Side-chain swaps in an antibody Fv against a bacterial ferritin

The binder covers a helical surface of ferritin from Francisellaceae, where acidic and basic side chains lie beside a patch of aromatic and aliphatic ones. Every structure and outcome here comes from computer prediction, with nothing measured at the bench.

Target sequence: MISKRLLYALNDQFNYELESANIYLAMAGYTADLGLGGFTNWFMAQYEEELFHAKKIMKFISDKNGRIEVKSVAAPQNNFNSLLEVFQATLVHKQEVSTRFYDLMNIALEEKEHSTKSFLQWFIDEQVEEATVGDMINKIKFVKDSGLYLLDQEAAKRNFNAPSL

Starting design: VH: QVQLVQSGPEVKKPGASVKVSCKASGYTFRYQNISWVRQAPGQGLEWLGWIRDYIGKKNYAQKFQGRVTMTTDTSTSTASMELRSLRSDDTAVYYCARTIFERSRDDGSKLTLAIDPWGQGTLVTVSS VL: DIQMTQSPVSLSASVGDRVTITCRASQSISDGLNWYQQKPGRAPKLLIYYGDFLQTGGPSRFSGRGSETEFSLTISSLQPEDFATYYCQQTYSSPSTFGQGTKLEIK

Predicted complex (target, then binder):
Amino acid sequence: MISKRLLYALNDQFNYELESANIYLAMAGYTADLGLGGFTNWFMAQYEEELFHAKKIMKFISDKNGRIEVKSVAAPQNNFNSLLEVFQATLVHKQEVSTRFYDLMNIALEEKEHSTKSFLQWFIDEQVEEATVGDMINKIKFVKDSGLYLLDQEAAKRNFNAPSL
Amino acid sequence: QVQLVQSGPEVKKPGASVKVSCKASGYTFRYQNISWVRQAPGQGLEWLGWIRDYIGKKNYAQKFQGRVTMTTDTSTSTASMELRSLRSDDTAVYYCARTIFERSRDDGSKLTLAIDPWGQGTLVTVSS
Amino acid sequence: DIQMTQSPVSLSASVGDRVTITCRASQSISDGLNWYQQKPGRAPKLLIYYGDFLQTGGPSRFSGRGSETEFSLTISSLQPEDFATYYCQQTYSSPSTFGQGTKLEIK
Repeated sequence: MISKRLLYALNDQFNYELESANIYLAMAGYTADLGLGGFTNWFMAQYEEELFHAKKIMKFISDKNGRIEVKSVAAPQNNFNSLLEVFQATLVHKQEVSTRFYDLMNIALEEKEHSTKSFLQWFIDEQVEEATVGDMINKIKFVKDSGLYLLDQEAAKRNFNAPSL
Repeated sequence: QVQLVQSGPEVKKPGASVKVSCKASGYTFRYQNISWVRQAPGQGLEWLGWIRDYIGKKNYAQKFQGRVTMTTDTSTSTASMELRSLRSDDTAVYYCARTIFERSRDDGSKLTLAIDPWGQGTLVTVSS
Repeated sequence: DIQMTQSPVSLSASVGDRVTITCRASQSISDGLNWYQQKPGRAPKLLIYYGDFLQTGGPSRFSGRGSETEFSLTISSLQPEDFATYYCQQTYSSPSTFGQGTKLEIK
């Protein structure tokens, strides 16, 4: 049986995943304006991943006989000084998301809510994505302006195929 | 069950520093958040600040800014609070307490705290 | 800083009584309020968080209500073990602040 405390916290995370989707959508808009179609694809894939995360949380809430409440979300940053700044902001945001899931895990553990602990572990295991962003930051620093075309071609290869819920 | 065990009592002179430690056990998740609160003899409770383990963020009460340092050591599950430039009115029992960060029901951009359990307390006496 | 004002400061009551302690914030704190019980020589113990959530394993005779600036803690039927000092705390704004305490004594 899931407490109202835990259901409330999961609903907050559901809305934060929608906010996260908007953050990556704004980054895609910035890279599109620069003519970087590969990086635009990369951020659109991330946008789709965040929407999948929101749906996954909604399904879990419904499976526990809860109901989501959709709330307003903050407007994202739209303006950046460089592609490097976009990816640095991406890393900072992913670290914040990890912090939020750790906070949720602490609640689930305090309440000994094993089904929620198991559910949250999937999101915590996504730590690999932070390393991927870190690698891209390093590559952007190495190639500077002259090598961005090659990195853009690599970014164009990213796909997101939503797994089953 | 989470338990917090604090270091023993301290007697200090004005102008000295004290470091109080707090060791957590019973956690299954490695990252811990800790608040520090003190209580002068016969008085109420006064919040000093908190520390978040994963990102290393800290928030100190303005009154203690510049005199307090809070740290964590994830490998030993230990949090520490150092208070410098001690005064006689710093005589108090100092508590560490496990802190769970949660979002406000009305505004998900605002954090609220659930602070439980508390350590047993560490008496720090500052006298000439 | 947000001031937290408890009333009464001291209260005497009999076993079985219904007791209400109030806590007023100097500005809105939404639902960011905790209630603690502290017995002599012991650390505080969390009873109620977020204004109205009972901490796991807490006795059901304790309840909290309120929001924004006005909050209360109610004990529906006072027991001998409820003899303690009670503190409210806002955790909404830094620095977090406590009420001055309410000492509950048995008549």

Binder residues are marked VH or VL and numbered sequentially along each chain; unmarked residues are ferritin's. At the start, VH F29 in CDR-H1 rests on Y102, M105, L109 and I124. In CDR-H2, VH R52 forms a salt bridge with D103, while in CDR-H3, VH R98 pairs with E110, VH E102 with R5, and VH R103 with E96. Each candidate is made from, and compared with, the best design so far, called the working design.

1. Two VH swaps, T to I at position 28 and R to N at position 103, give a large predicted loss. VH T28 only grazes L109, whereas VH R103 bridges to E96 and lies against D12 and R100. Asparagine has neither the reach nor the charge of arginine, which may be the main cost, but the candidate cannot be placed reliably on ferritin.

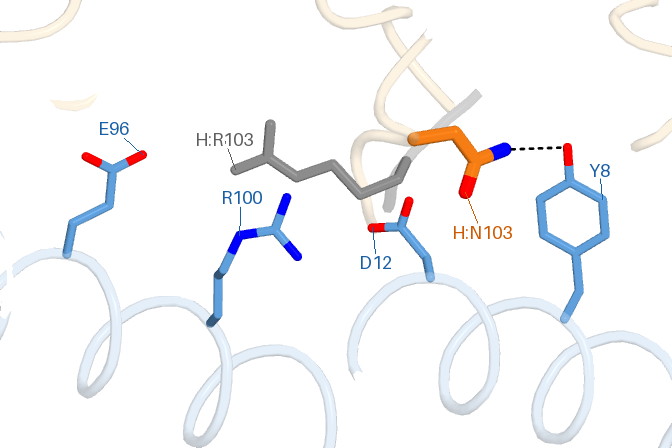
R to N at VH position 103 is shown near ferritin Y8, D12, E96 and R100, with the old side chain gray, the new one orange and target residues blue. Dashes in these pictures mark polar contacts in a single prediction; only those that persist from model to model count as bonds in the text.

2. Swapping N to L at position 33, R to N at position 52 and R to L at position 105, all in VH, is expected to hurt badly. In the working design, VH N33 brushes D103 and N106, VH R52 pairs with D103, and VH R105 leans on Y8. No trustworthy complex emerges afterward. Losing the charge opposite D103 is a plausible cause, though the swaps cannot be separated.

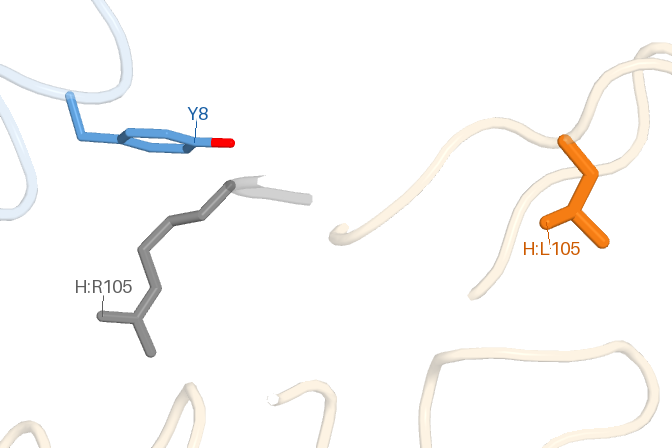
R to L at VH position 105, overlaid on the earlier pose, beside ferritin Y8.

3. With F to Q at VH position 101 and F to I at VL position 53, the candidate comes out far behind in the prediction. The VH ring makes only glancing contact with D103, and the VL ring lies against R5. An aromatic face suits arginine's flat, charged tip in a way isoleucine cannot copy, but with the new pose uncertain this explanation is tentative.

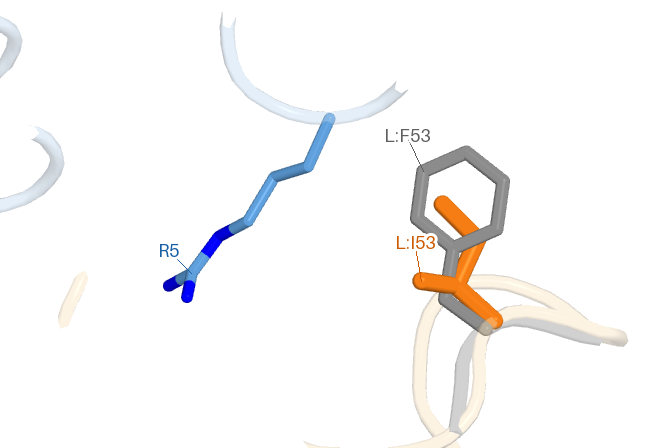
F to I at VL position 53, overlaid on the earlier pose, beside ferritin R5.

4. In VH, Y to H at position 54, I to Y at position 55 and G to P at position 108 bring a large predicted gain. Previously VH Y54 touches S98 and Y102 and hydrogen bonds to E130, while VH I55 hardly reaches T99. Now VH H54 stays on Y102, and VH Y55 takes over the E130 bond while covering Q95 and S98, so the loop seems to use both positions more fully. VH P108, like the glycine, only skims D12 and R100. Elsewhere VH K57 gains a salt bridge to E96, VH R52 meets T99, VH D116 no longer sits near the like-charged E110, and VL F53 loses contact with R5. No single swap can take the credit, and all three enter the working design.

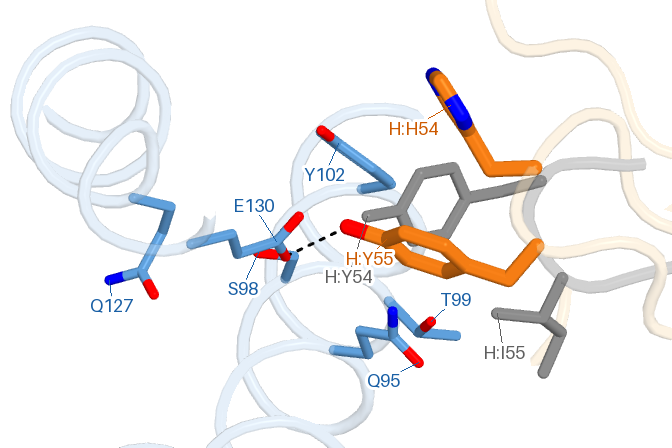
Y to H at VH position 54 and I to Y at VH position 55, among ferritin Q95, S98, T99, Y102 and E130.

5. The VH swaps Y to T at position 31, E to Q at position 102 and S to V at position 104 are expected to hurt greatly. They remove the ring that meets Y102 and the charge that pairs with R5. VH S104 bonds to Y8 through its backbone, which a branched valine might distort. The model finds no dependable pose, so any of these could matter.

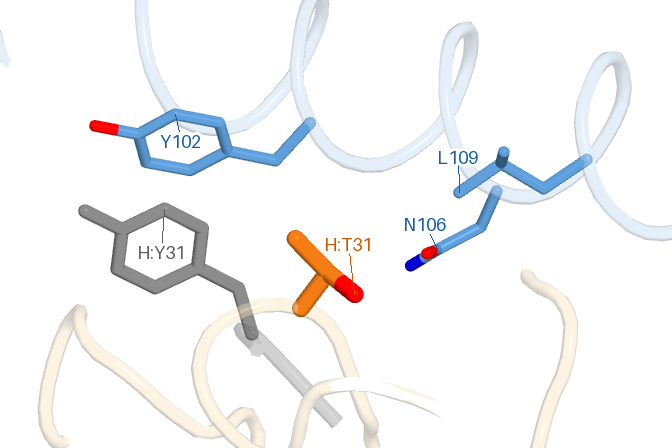
Y to T at VH position 31, overlaid on the earlier pose, near ferritin Y102, N106 and L109.

6. Changing Y to D at position 55, S to D at position 104 and P to V at position 108 in VH produces a steep predicted loss. The new contacts are unresolved. Of the old ones, VH S104 has its backbone bond to Y8, VH P108 has little, and VH Y55 covers Q95, S98 and E130. An aspartate in place of that tyrosine probably fits poorly, since it gives up the ring and brings negative charge toward E130.

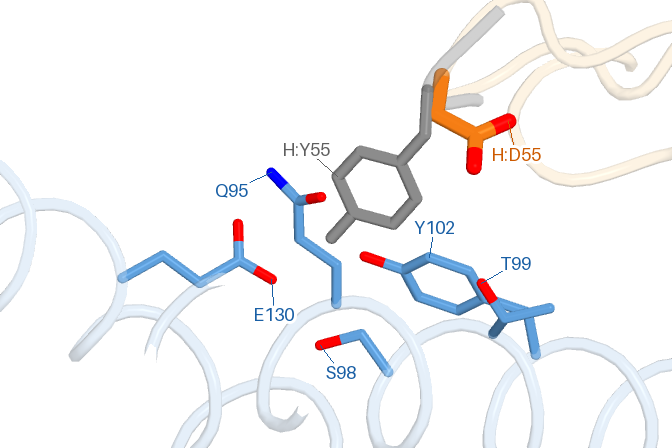
Y to D at VH position 55, overlaid on the earlier pose, near ferritin Q95, S98 and E130.

7. F to W at VH position 29 and Y to W at VL position 49 put the candidate behind in the prediction. VH F29 has no consistent contact in the current working design, and VH W29 reaches Y102, M105 and L109. VL W49 still lies against R5 but lacks the hydrogen bond that tyrosine makes to it. The lost bond may outweigh the added packing, although neither swap is tested alone.

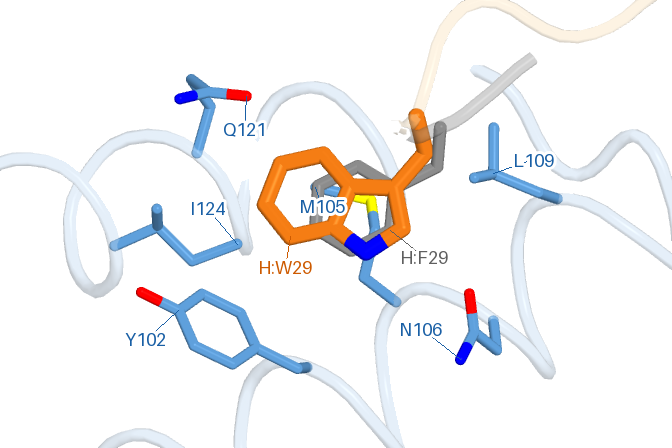
F to W at VH position 29, near ferritin Y102, M105, L109 and I124.

8. A to H at VH position 114 and T to S at VL position 91 are expected to help greatly. VH A114 scarcely touches R5, whereas the longer, polar VH H114 hydrogen bonds to E110. VL position 91 has no lasting target contact before or after. VH K57 gains contact with T99, while VH R98 loses its salt bridge to E110 and VH I100 leaves I107. The histidine is the more visible explanation, but an indirect effect of the serine remains possible. Both swaps join the working design.

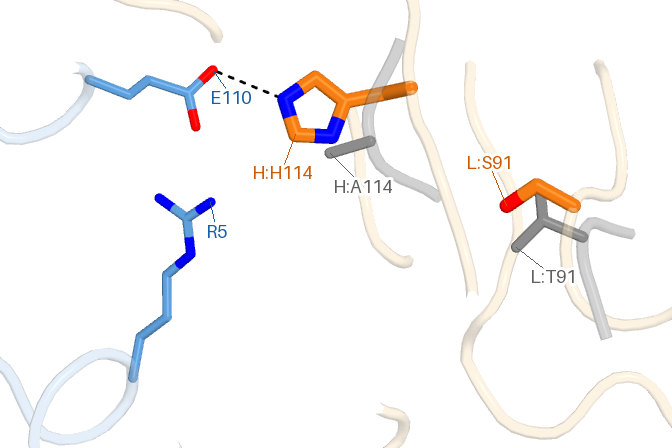
A to H at VH position 114 and T to S at VL position 91, with ferritin R5 and E110.

9. A candidate with R to F at position 52 and H to F at position 54 in VH falls far behind in the prediction. In the working design, VH R52 touches T99 and pairs with D103, and VH H54 now hydrogen bonds to T99 as well as touching Y102. Phenylalanine can supply neither polar interaction, which may be why no convincing complex is found.

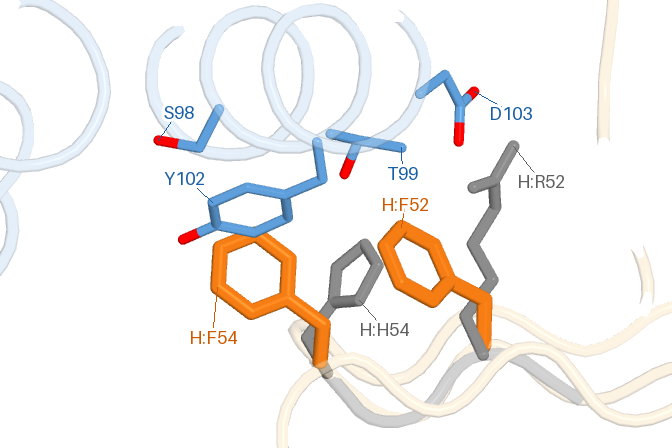
R to F at VH position 52 and H to F at VH position 54, overlaid on the earlier pose, near ferritin S98, T99, Y102 and D103.

10. Y to F at VH position 31 and Y to D at VH position 55 add up to a large predicted loss. VH F31 keeps the contact with Y102 but not the backbone bond to N106. VH D55 gives up Q95, S98 and E130 and merely grazes T99, consistent with a short acid being unwelcome near E130. The disturbance spreads: VH Q32 loses its hydrogen bond to N106, and VH R52 and VH K57 lose their salt bridges.

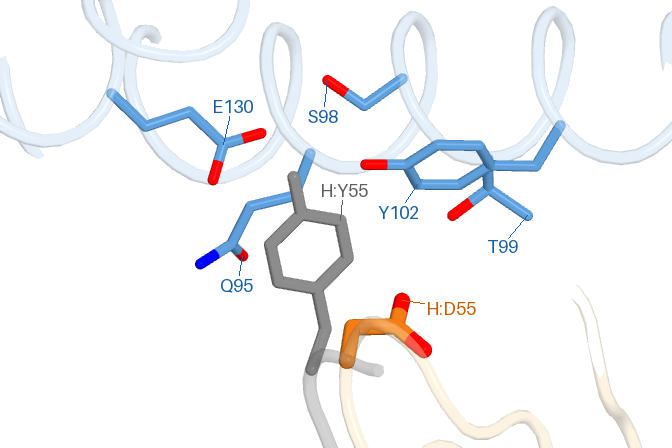
Y to D at VH position 55, near ferritin Q95, S98, T99 and E130.

11. Swapping R to F at position 52 and E to R at position 102 in VH is expected to hurt severely. The original residues form salt bridges with D103 and R5, respectively. One swap erases a charge and the other reverses one, presumably setting arginine against arginine, though the pose is too uncertain to confirm it.

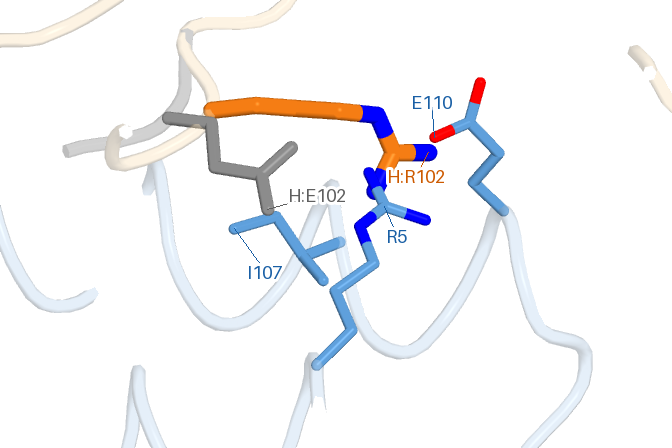
E to R at VH position 102, overlaid on the earlier pose, near ferritin R5, I107 and E110.

12. With Y to K at position 55 and R to E at position 103 in VH, the predicted loss is large. Lysine could in principle pair with E130, but it lacks the ring that covers Q95 and S98. Glutamate might relieve the like-charge contact of VH R103 with R100, yet it would face the acidic E96, the arginine's partner. No reliable pose shows either hypothetical benefit.

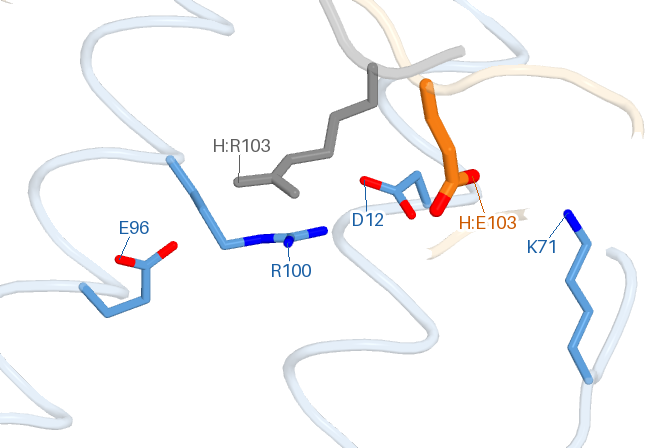
R to E at VH position 103, near ferritin D12, K71, E96 and R100.

13. Three VH swaps, F to L at position 29, R to H at position 52 and Y to L at position 55, come out far behind in the prediction. VH F29 sits on Y102, M105, L109 and I124 in the working design, and leucine holds none of them steadily. VH H52 keeps T99 but trades the D103 salt bridge for a hydrogen bond, and VH L55 retains only Q95. VH H54 gains S98, while VH Q32 loses its bond to N106 and VH K57 leaves T99. Each smaller side chain appears to do less than the one it replaces.

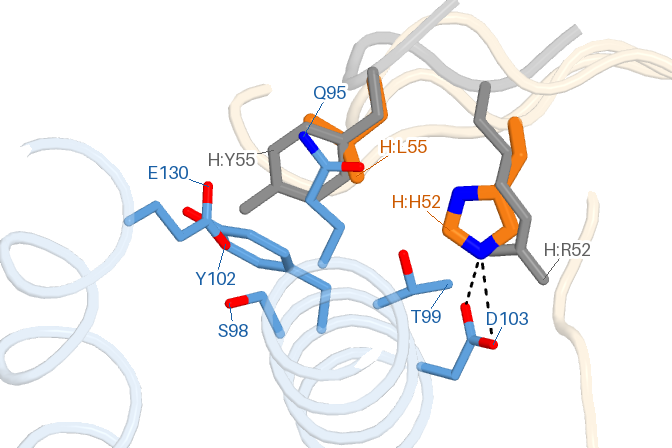
Y to L at VH position 55 and R to H at VH position 52, near ferritin Q95, T99, D103 and E130.

14. In VH, Y to W at position 31, F to N at position 101 and E to D at position 102 are expected to hurt considerably. Beforehand, VH Y31 engages Y102 and N106, VH F101 lies against D103, and VH E102 touches I107 and pairs with R5. The candidate has no settled placement. Tryptophan may be too bulky, asparagine too small, or aspartate too short despite its matching charge.

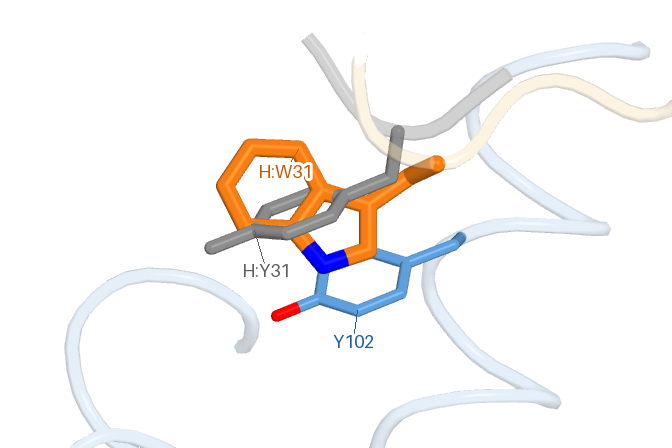
Y to W at VH position 31, beside ferritin Y102.

The best design overall is candidate 8, which comes out far ahead of the start in the prediction and has a confidently modelled interface. It carries VH H54, VH Y55, VH P108, VH H114 and VL S91.

Final design: VH: QVQLVQSGPEVKKPGASVKVSCKASGYTFRYQNISWVRQAPGQGLEWLGWIRDHYGKKNYAQKFQGRVTMTTDTSTSTASMELRSLRSDDTAVYYCARTIFERSRDDPSKLTLHIDPWGQGTLVTVSS VL: DIQMTQSPVSLSASVGDRVTITCRASQSISDGLNWYQQKPGRAPKLLIYYGDFLQTGGPSRFSGRGSETEFSLTISSLQPEDFATYYCQQSYSSPSTFGQGTKLEIK

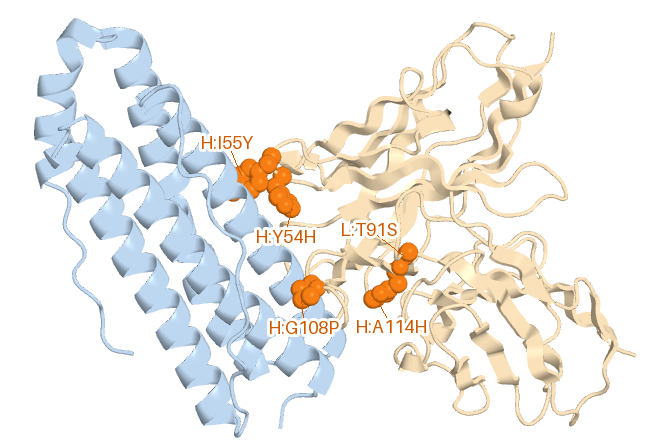
The whole final complex, with ferritin pale blue, the binder pale orange and side chains that differ from the start as orange spheres.

On this surface, the predictions favor long side chains of complementary charge: VH R52 opposite D103, VH K57 and VH R103 opposite E96, and VH E102 opposite R5. They favor aromatic rings at VH F29 and VH Y31 for the patch around Y102, and rings that also hydrogen bond at VH Y55 for E130, VH H54 for T99, VH H114 for E110 and VL Y49 for R5.

They disfavor removing or reversing the charges at VH positions 52, 102 and 103, replacing VH Y55 with aspartate, lysine or leucine, and enlarging the tested aromatic residues to tryptophan. Because every candidate combines swaps, these preferences are firmer as a pattern than for any one position.